# Remodelling an antibody Fv against a Paenibacillus DUF1292 domain protein

Target, a DUF1292 domain-containing protein from Paenibacillus (possibly one domain of it): MTQPNVKVLHDLKDSFGNEIILFDEQGESTAYRILAEFEHESLAYAVIQSKELQKEGEVAIFRIVRNEDGAPELETIEDDDEWETVSELYDEMTVPSDLE

Starting antibody Fv, VH then VL: VH: EVQLQQSGTVLARPGTSVKMSCKASGYSIIFLHIHWVKQRPGQGLEWIGSILPAYGQTNYKQKFKGKAKLTAVTSASTAYMEVNSLTNEDSAVYYCTRWTPYINFAYWGQGTLVTVSA VL: DIQMTQTTSSLSASLGDRVTIGCRASQDIDDDLNWYQQKPDGAVRLLIYYANRLYSGVPSRFSGSGSGTHFSLTISNLEQEDIGTYFCHQIDWDNTTFGSGTKLEIK

Here is the predicted structure of the unmutated complex.
């Protein structure tokens, strides 16, 4: 039995509860369910999902950072290797390891 | 294979409690949502509630609040349900099933039969 | 809470028949609906997810249709192994509701 060793975080859940609202370029809002928050290699990550992403079988993944007021904020992961590493780490925790 | 293994049949007396288990053999449940479903003999399926183990986050159908208690031990990849103050109305098969962000409710446990009789 | 209604509680059909099982939601649920088969031994099997998507390994004689408040499951070319009870299921993150079920028997 193999399971990734991650440190579970509560940063977004403490501030926002179970959902966070994000806005697109045109100002349209979408509610996302907070599925996971964890630390990997000293960086904090969030995995979130809208209803539309759920139907596509997809998730959104962001870095969690603190803004100037100390509130948690989501930051895009621009490094494709970082994004893939975090994505695969999350997938291992939601797909049986014996079947990978 | 991907399996949810449920604990065995329970014969219980009215007024007692039962705690049943749902084990994910060979994989983690930490960020999975484990759902529980009740089926009385000859009847349909009834959702009881769910748990997200990483956060201890539970949701219950109103009629089961205070009646069922959902817990999980992530190190054992096992979710639990305790049903208290048993009556004949609690005699049922109880299923666990899992939800993931990629596909929902595809995998079901085999069920736990609980029989409550004086 | 959303109510899911399967008006037909039981159906009797012959091998090779085409049967259709209906399900209605008390409010618009878009396509957030799964179909399940429960075998006589109690085993539950996902057939259709998101109203019309065939789950892996399920025979193509099963199909789903509908959106909003009206949904149906169709079984073409009925086989003996299709005996069981069929449930619709409104899916959600926090709180879901099953239909009452439609029992399918072979004449």
């Amino acid at each position: 039995m193999t399971q990734p060793n991650v440190k579970v975080l509560h940063d977004l859940k403490d501030s926002f509860g179970n959902e966070i609202i994000l806005f697109d370029e045109q100002g349209e809002s979408t509610a996302y369910r907070i599925l996971a928050e964890f630390e990997h290699e000293s960086l904090a990550y969030a995995v979130i999902q809208s209803k539309e992403l759920q139907k596509e079988g997809e998730v959104a993944i962001f870095r969690i950072v603190r803004n100037e007021d100390g509130a948690p904020e989501l930051e895009t992961i621009e490094d494709d290797d970082e994004w893939e590493t975090v994505s695969e780490l999350y997938d291992e925790m939601t797909v049986p390891s014996d079947l990978e | 294979e991907v399996q949810l293994q449920q604990s065995g049949t329970v014969l219980a007396r009215p007024g007692t409690s039962v705690k049943m288990s749902c084990k994910a053999s060979g994989y983690s449940i930490i960020f999975l949502h484990i759902h529980w479903v009740k089926q009385r003999p000859g009847q349909g399926l009834e959702w009881i509630g769910s748990i997200l183990p990483a956060y201890g986050q539970t949701n219950y159908k109103q009629k089961f609040k205070g009646k069922a208690k959902l817990t999980a031990v992530t190190s054992a990849s096992t979710a639990y349900m305790e049903v208290n103050s048993l009556t004949n109305e609690d005699s049922a098969v109880y299923y666990c099933t899992r939800w993931t962000p990629y596909i929902n409710f595809a995998y079901w446990g085999q069920g736990t039969l609980v029989t409550v009789s004086a | 809470d959303i109510q899911m209604t399967q008006t037909t509680s039981s159906l009797s059909a012959s091998l090779g028949d085409r049967v259709t099982i209906g399900c209605r939601a008390s409010q618009d649920i878009d396509d957030d609906l799964n179909w399940y088969q429960q075998k006589p031994d109690g085993a539950v099997r996902l057939l259709i997810y998101y109203a019309n998507r065939l789950y892996s390994g399920v025979p193509s004689r099963f199909s789903g249709s509908g959106s909003g408040t009206h949904f149906s499951l169709t079984i073409s070319n009925l086989e003996q192994e299709d005996i069981g009870t069929y449930f619709c299921h409104q899916i959600d993150w926090d709180n879901t509701t099953f239909g009452s079920g439609t029992k399918l028997e072979i004449k």

Residues are numbered sequentially along each chain, not by an antibody scheme. Every structure and every binding outcome here is computed; nothing has been measured.

The site on the target combines a greasy strand (Leu35, Ala36, Phe38), a tail segment (Tyr90, Asp91, Met93, Thr94, Pro96) and a basic patch (Lys13, Lys51, Lys55). In the starting model, VH covers the strand and tail: Phe31 in CDR-H1 sits on Ala36, Phe38, Tyr90 and Met93, while CDR-H2 and CDR-H3 supply Tyr55 and Tyr102. VL faces the lysines with aspartates 30, 31 and 32 in CDR-L1, helped by Tyr50, Arg53, Asp92 and Trp93. Each design below is compared with the reference, meaning the best design so far.

## 1. VH tyrosine 55 to arginine, with VH tyrosine 102 to isoleucine

Binding after these two mutations is predicted to be far worse than that of the reference, which stays unchanged. In the reference, Tyr55 (CDR-H2) packs on the target's Val8, His10 and Lys13, and its side chain hydrogen-bonds to the backbone of Leu9 and Glu37. Tyr102 (CDR-H3) packs on Gly57, Tyr90 and Asp91 and hydrogen-bonds to Asp91. The model finds no reliable placement for either replacement. One likely factor is that arginine brings positive charge close to Lys13, though the two mutations can't be separated.

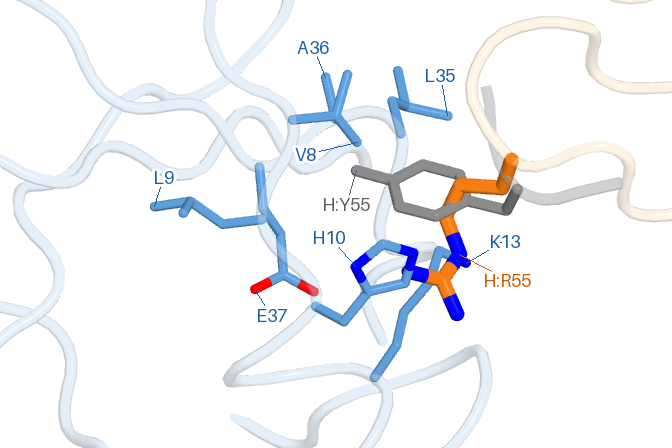
Close-up of VH tyrosine 55 to arginine, laid onto the earlier design's pose, with the old side chain gray, the new one orange and target residues including Val8, His10, Lys13 and Glu37 blue. The close-ups each come from a single predicted structure, whose polar contacts are dashed; the text follows the consensus of the predictions, so the two can differ.

## 2. VH phenylalanine 31 to tyrosine, with VH tyrosine 55 to aspartate

Binding by this double variant is predicted to trail that of the reference, so the reference holds. Tyr31 keeps all of phenylalanine's packing and adds a hydrogen bond to the backbone of the target's Glu37. Asp55 forms a salt bridge with Lys13 but gives up tyrosine's other contacts. The loss of aromatic surface at 55 may outweigh the new charge pair, but the pair of mutations was only tested together.

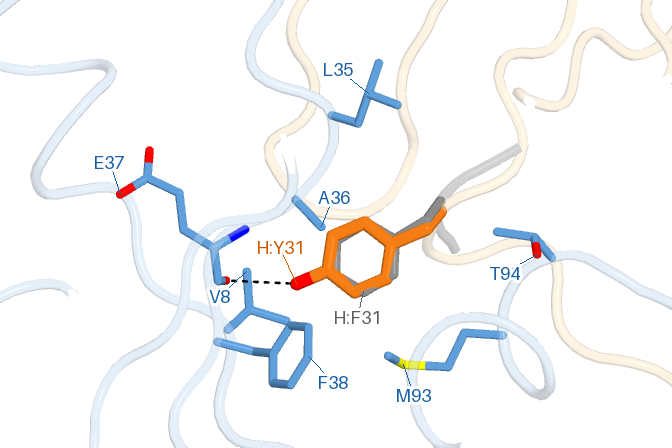
Close-up of VH phenylalanine 31 to tyrosine, with target residues including Ala36, Glu37, Phe38 and Met93.

## 3. VH leucine 52 to tryptophan, with VL aspartate 30 to glutamine

If both mutations were made, binding to the target would probably be compromised; the reference is kept. Leu52, in CDR-H2, only grazes the target's Leu35, whereas Trp52 packs on both Ile34 and Leu35. In CDR-L1, Asp30 loses its salt bridge with Lys55, since glutamine carries no charge and makes only slight contact. Nearby, Phe31 lets go of Tyr90 and Tyr55 lets go of Val8. The larger side chain may cost more in displaced neighbors than it gains, but the lost charge could matter as well.

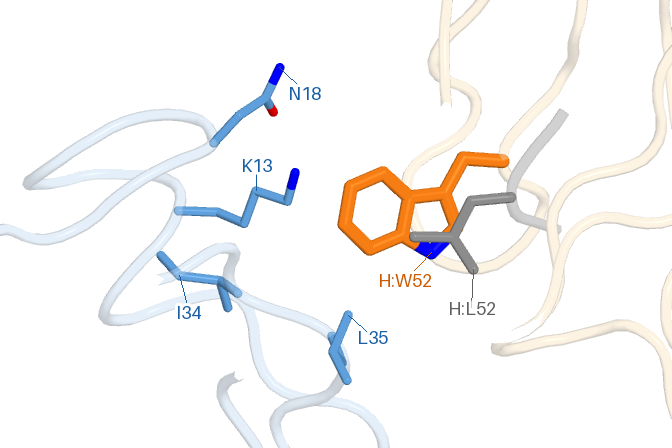
Close-up of VH leucine 52 to tryptophan, with the target's Lys13, Asn18, Ile34 and Leu35.

## 4. VH leucine 32 to threonine

All told, the threonine 32 variant is predicted to bind the target about as strongly as the reference, and it is not carried forward. Both side chains pack on the target's Thr94 from CDR-H1. With threonine in place, VH Arg98 gains a hydrogen bond to the backbone of Thr94, while VH Val2 loses its packing on Leu99. Threonine is smaller and more polar than leucine, and this spot appears to accept either.

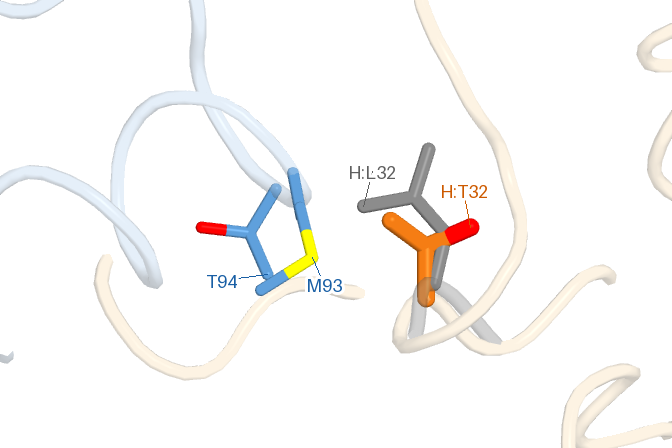
Close-up of VH leucine 32 to threonine, with the target's Met93 and Thr94.

## 5. VL aspartate 30 to tryptophan, with VL arginine 53 to tyrosine

Together these mutations yield a binder that, compared to the reference, is predicted to grip the target far less firmly. The reference remains in place. Asp30 pairs with the target's Lys55, and Arg53 (CDR-L2) hydrogen-bonds to that lysine's backbone. Neither aromatic replacement settles into a trustworthy position. Tryptophan is bulky and has no negative charge to offer a lysine, a plausible part of the problem, though the share due to each mutation is unknown.

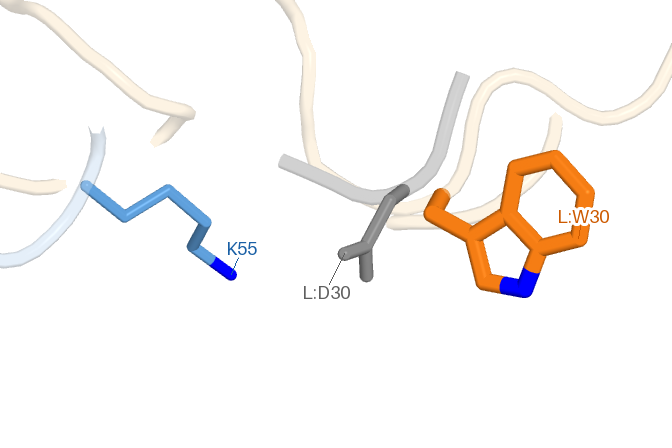
Close-up of VL aspartate 30 to tryptophan, with the target's Lys55.

## 6. VL arginine 53 to serine, with VL tryptophan 93 to glutamine

Binding after this pair of mutations is predicted to be far worse than that of the reference, which again stands. Ser53 has no lasting contact with the target, so the hydrogen bond to the backbone of Lys55 is gone. In CDR-L3, Trp93 packs on Arg33, Ser50, Lys51 and Gln54, while Gln93 retains only Arg33. The salt bridge between VL Asp92 and Lys51 also disappears. Both replacements are smaller, and the lost contact surface probably contributes.

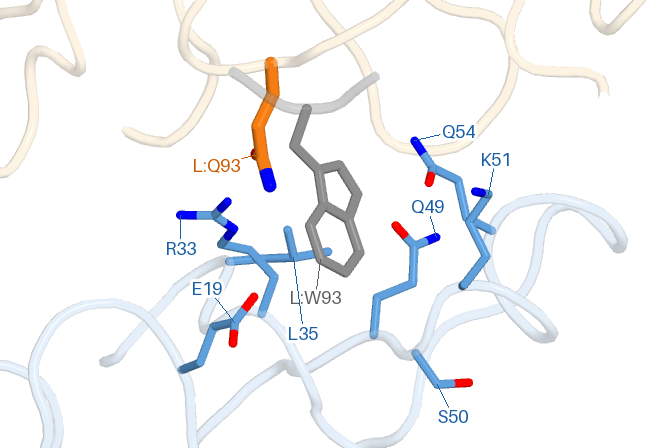
Close-up of VL tryptophan 93 to glutamine, with target residues including Arg33, Ser50, Lys51 and Gln54.

## 7. VH glutamine 57 to glutamate, with VH tryptophan 99 to serine

Binding by this double variant is predicted to surpass that of the reference, and it becomes the new reference. Gln57, in CDR-H2, makes one hydrogen bond to the target's Lys13. Glu57 forms salt bridges with Lys13 and Arg33 and also reaches Asn18. In CDR-H3, Trp99 gives up its packing on Leu35 and Gln54, and Ser99 makes no steady contact. A negative charge between two basic residues is a reasonable explanation, but the serine may also play a part.

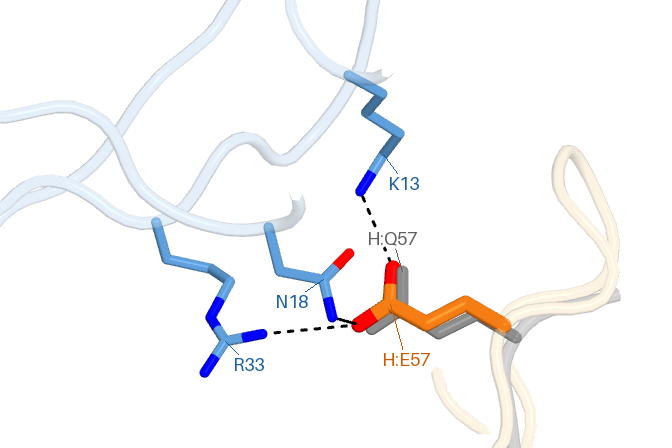
Close-up of VH glutamine 57 to glutamate, with the target's Lys13, Asn18 and Arg33.

## 8. VH histidine 33 to phenylalanine

If this mutation were made, binding to the target would probably be improved, and the design becomes the reference. His33, in CDR-H1, has no steady contact with the target. Phe33 packs on Arg33 and Leu35 of the target. This is a single mutation, so the predicted gain belongs to it, and it probably reflects the added hydrophobic, aromatic surface.

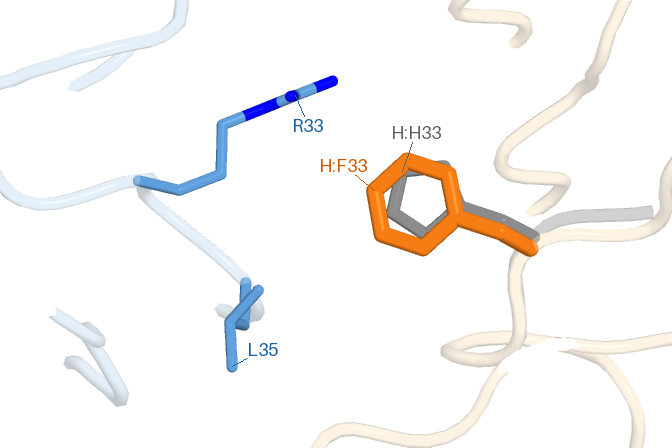
Close-up of VH histidine 33 to phenylalanine, with the target's Arg33 and Leu35.

## 9. VH isoleucine 103 to phenylalanine

All told, the phenylalanine 103 variant is predicted to bind the target about as strongly as the reference, which is retained. Ile103, in CDR-H3, makes no steady contact; Phe103 packs on the target's Gln54. A lone contact with a polar side chain seems to add little here.

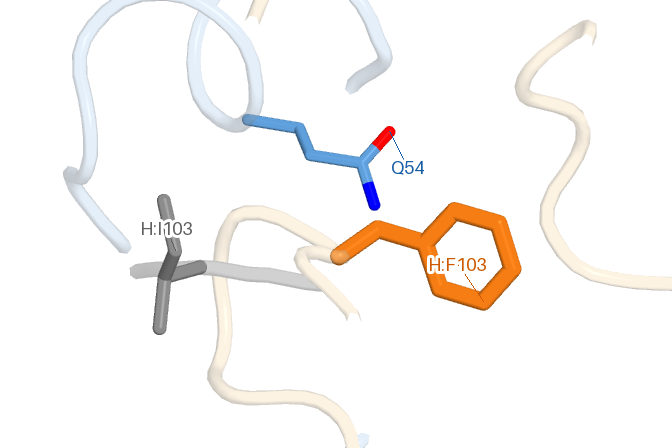
Close-up of VH isoleucine 103 to phenylalanine, the old binder laid onto the new pose, with the target's Gln54.

## 10. VH isoleucine 30 to phenylalanine, with VH proline 101 to lysine

This pair yields a binder that, compared to the reference, is predicted to grip the target less firmly, so the reference stays. Phe30 (CDR-H1) keeps Val8 but loses Met93. In CDR-H3, Pro101 packs on Leu35, Val59, Tyr90 and Thr94. Lys101 replaces that with packing on Gly57 and a salt bridge with Asp91, keeping the backbone hydrogen bond to Gln49. VH Tyr102 meanwhile loses its own hydrogen bond to Asp91. The new charge pair seems not to repay the lost packing, though position 30 may contribute.

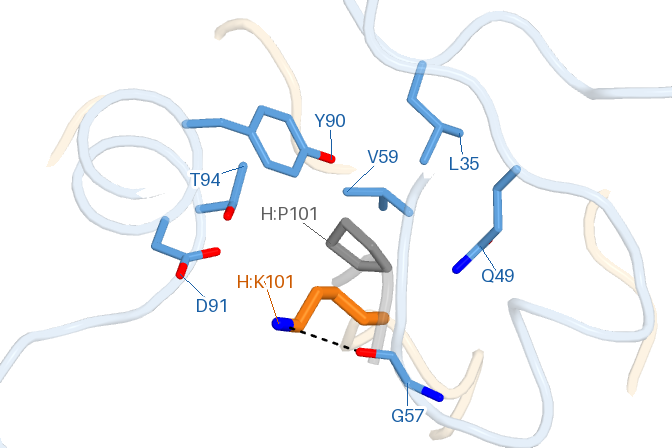
Close-up of VH proline 101 to lysine, with target residues including Leu35, Gln49, Tyr90, Asp91 and Thr94.

## 11. VH glutamate 57 to serine, with VL aspartate 30 to glutamine

Binding after these mutations is predicted to be worse than that of the reference, which is unchanged. Glu57 holds Lys13 and Arg33 through salt bridges and packs on Asn18; Ser57 makes only faint contact with Lys13 and Asn18. In this reference Asp30 has no steady contact, and Gln30 merely brushes Lys55. Losing the negative charge at 57 is the most visible change, yet the two mutations remain untested apart.

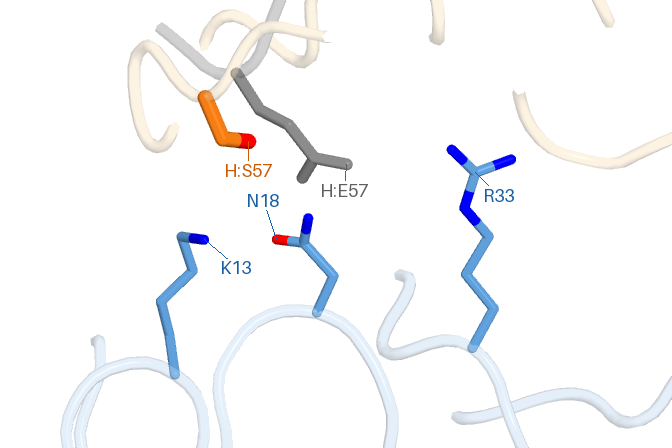
Close-up of VH glutamate 57 to serine, with the target's Lys13, Asn18 and Arg33.

## 12. VL leucine 33 to valine

Binding by the valine 33 variant is predicted to resemble that of the reference, and the reference is kept. This CDR-L1 position has no steady contact with the target before or after. Swapping one hydrophobic side chain for a slightly smaller one away from the interface would be expected to change little.

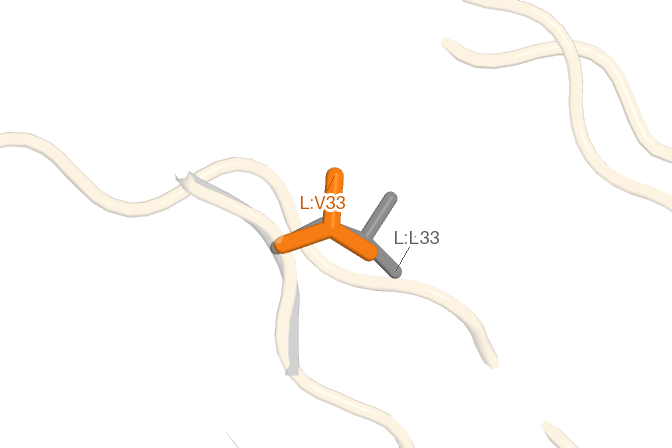
Close-up of VL leucine 33 to valine, where no target residue is close enough to be drawn.

## 13. VH leucine 32 to threonine, with VH tyrosine 107 to asparagine

If these two mutations were made, binding to the target would probably be improved, and the design becomes the reference. Thr32 packs on Thr94, just as leucine does. Position 107, in CDR-H3, touches nothing on the target with either residue. Around them, VH Ser28 gains packing on Met93 and a backbone-to-backbone hydrogen bond with it, while Phe31 exchanges Tyr90 for Val8. The contacts don't show clearly why the pair helps, and threonine 32 alone made no difference in the earlier background.

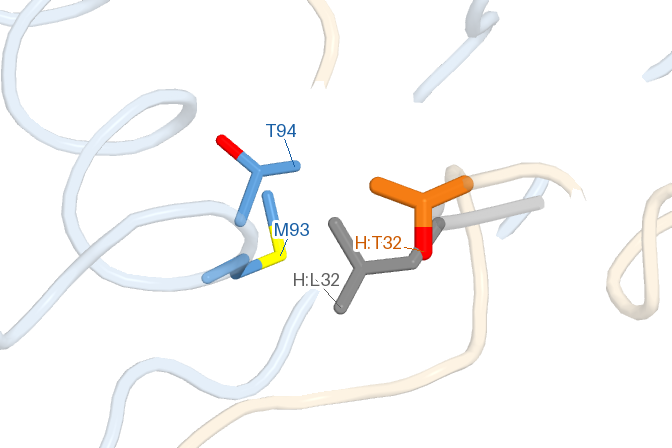
Close-up of VH leucine 32 to threonine, with the target's Met93 and Thr94.

## 14. VH tyrosine 102 to proline

All told, the proline 102 variant is predicted to bind the target more weakly, and the reference holds. Tyr102 packs on Gly57, Glu58, Val59 and Val95 and hydrogen-bonds to Asp91. Pro102 touches only Lys55 and Gly57. Proline has neither the aromatic ring nor the hydroxyl, which probably explains much of the loss.

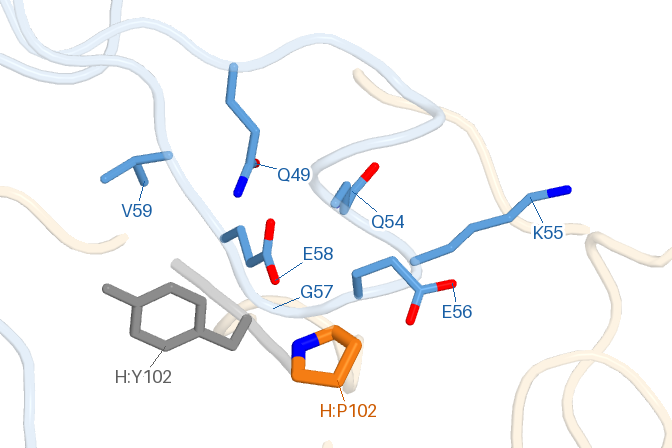
Close-up of VH tyrosine 102 to proline, with target residues including Lys55, Gly57, Glu58 and Val59.

## 15. VH glycine 26 to phenylalanine, with VH proline 101 to lysine

These mutations yield a binder that, compared to the reference, is predicted to grip the target less firmly; the reference is retained. Gly26, in CDR-H1, lies at the edge of Pro96, and Phe26 has no steady contact at all. Lys101 again pairs with Asp91 but gives up Tyr90 and Thr94. Ser28 also loses Met93. As before, the salt bridge doesn't appear to make up for lost packing, with the effect of position 26 unresolved.

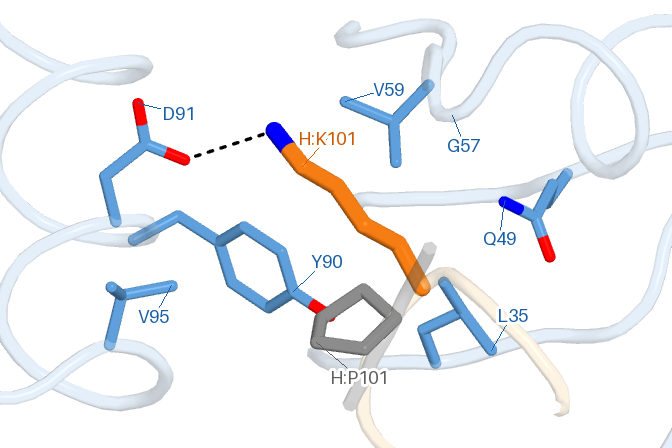
Close-up of VH proline 101 to lysine in this later background, with target residues including Gln49, Gly57, Val59, Tyr90 and Asp91.

## 16. VH phenylalanine 31 to glycine

Binding after this mutation is predicted to be far worse than that of the reference, which stays. Phe31 packs on Val6, Val8, Ala36, Phe38 and Met93. Glycine has no side chain to cover them and offers only a backbone-to-backbone hydrogen bond with Met93. The loss of a large hydrophobic side chain from a greasy pocket is the likely reason.

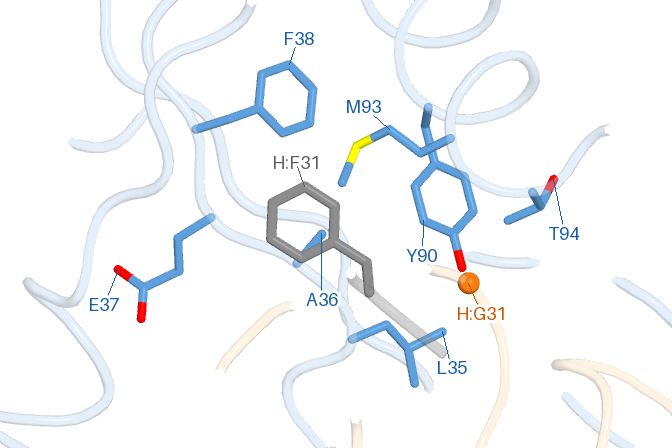
Close-up of VH phenylalanine 31 to glycine, with target residues including Ala36, Phe38, Tyr90 and Met93.

## 17. VH tyrosine 55 to phenylalanine

Binding by the phenylalanine 55 variant is predicted to resemble that of the reference, so the reference is not replaced. Phe55 loses the hydrogen bonds to the backbone of Leu9 and Glu37, yet still packs on Val8 and Lys13 and adds Ala36 and Glu37. The aromatic ring appears to matter more here than the hydroxyl.

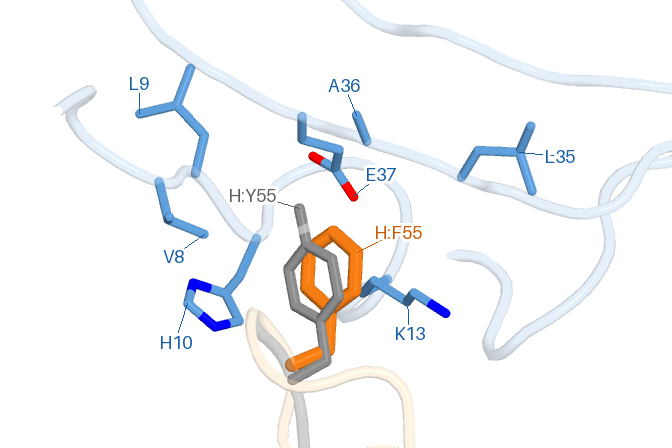
Close-up of VH tyrosine 55 to phenylalanine, with target residues including Val8, Leu9, His10, Lys13 and Glu37.

## The final design

The best design is the one from the thirteenth round. It carries glutamate 57, serine 99, phenylalanine 33, threonine 32 and asparagine 107 in VH, with VL unchanged, and is predicted to bind far better than the start.

Final antibody Fv, VH then VL: VH: EVQLQQSGTVLARPGTSVKMSCKASGYSIIFTFIHWVKQRPGQGLEWIGSILPAYGETNYKQKFKGKAKLTAVTSASTAYMEVNSLTNEDSAVYYCTRSTPYINFANWGQGTLVTVSA VL: DIQMTQTTSSLSASLGDRVTIGCRASQDIDDDLNWYQQKPDGAVRLLIYYANRLYSGVPSRFSGSGSGTHFSLTISNLEQEDIGTYFCHQIDWDNTTFGSGTKLEIK

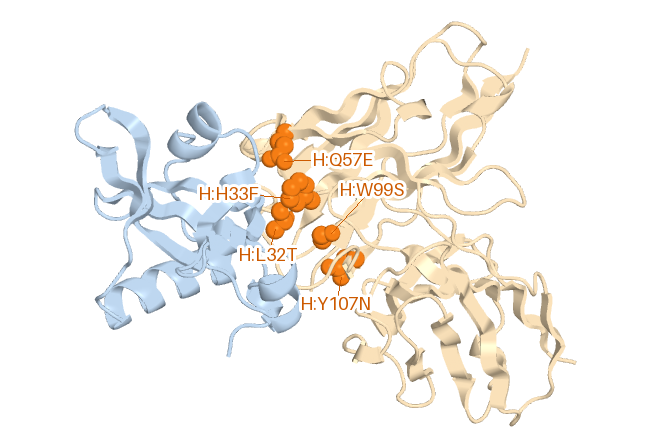
The whole final complex, with the target pale blue, the binder pale orange and the side chains that differ from the start shown as orange spheres.

## What this target wants from a binder

The predictions favor a VH that buries aromatic side chains against the strand and tail. Position 31 needs a large aromatic residue, as glycine there is predicted to be very costly. Position 33 gains from phenylalanine. Position 55 accepts tyrosine or phenylalanine, while arginine and aspartate both appeared in weaker designs, each alongside another mutation. Tyrosine 102 is worth keeping for its ring and its hydrogen bond to Asp91.

Glutamate at 57 suits the neighboring Lys13 and Arg33, though it was never tested alone. Proline 101 looks better left in place: lysine there sat in two weaker designs despite its salt bridge with Asp91.

On VL, the predictions favor keeping the acidic residues facing Lys51 and Lys55, along with arginine 53 and tryptophan 93. Every change at positions 30, 53 and 93 came in a weaker design, but always in combination. Threonine or leucine at VH 32, and small hydrophobic changes at VL 33, seem to matter little by themselves.

The main things to avoid are stripping aromatic surface from the VH center and trading good packing for a single new charge pair.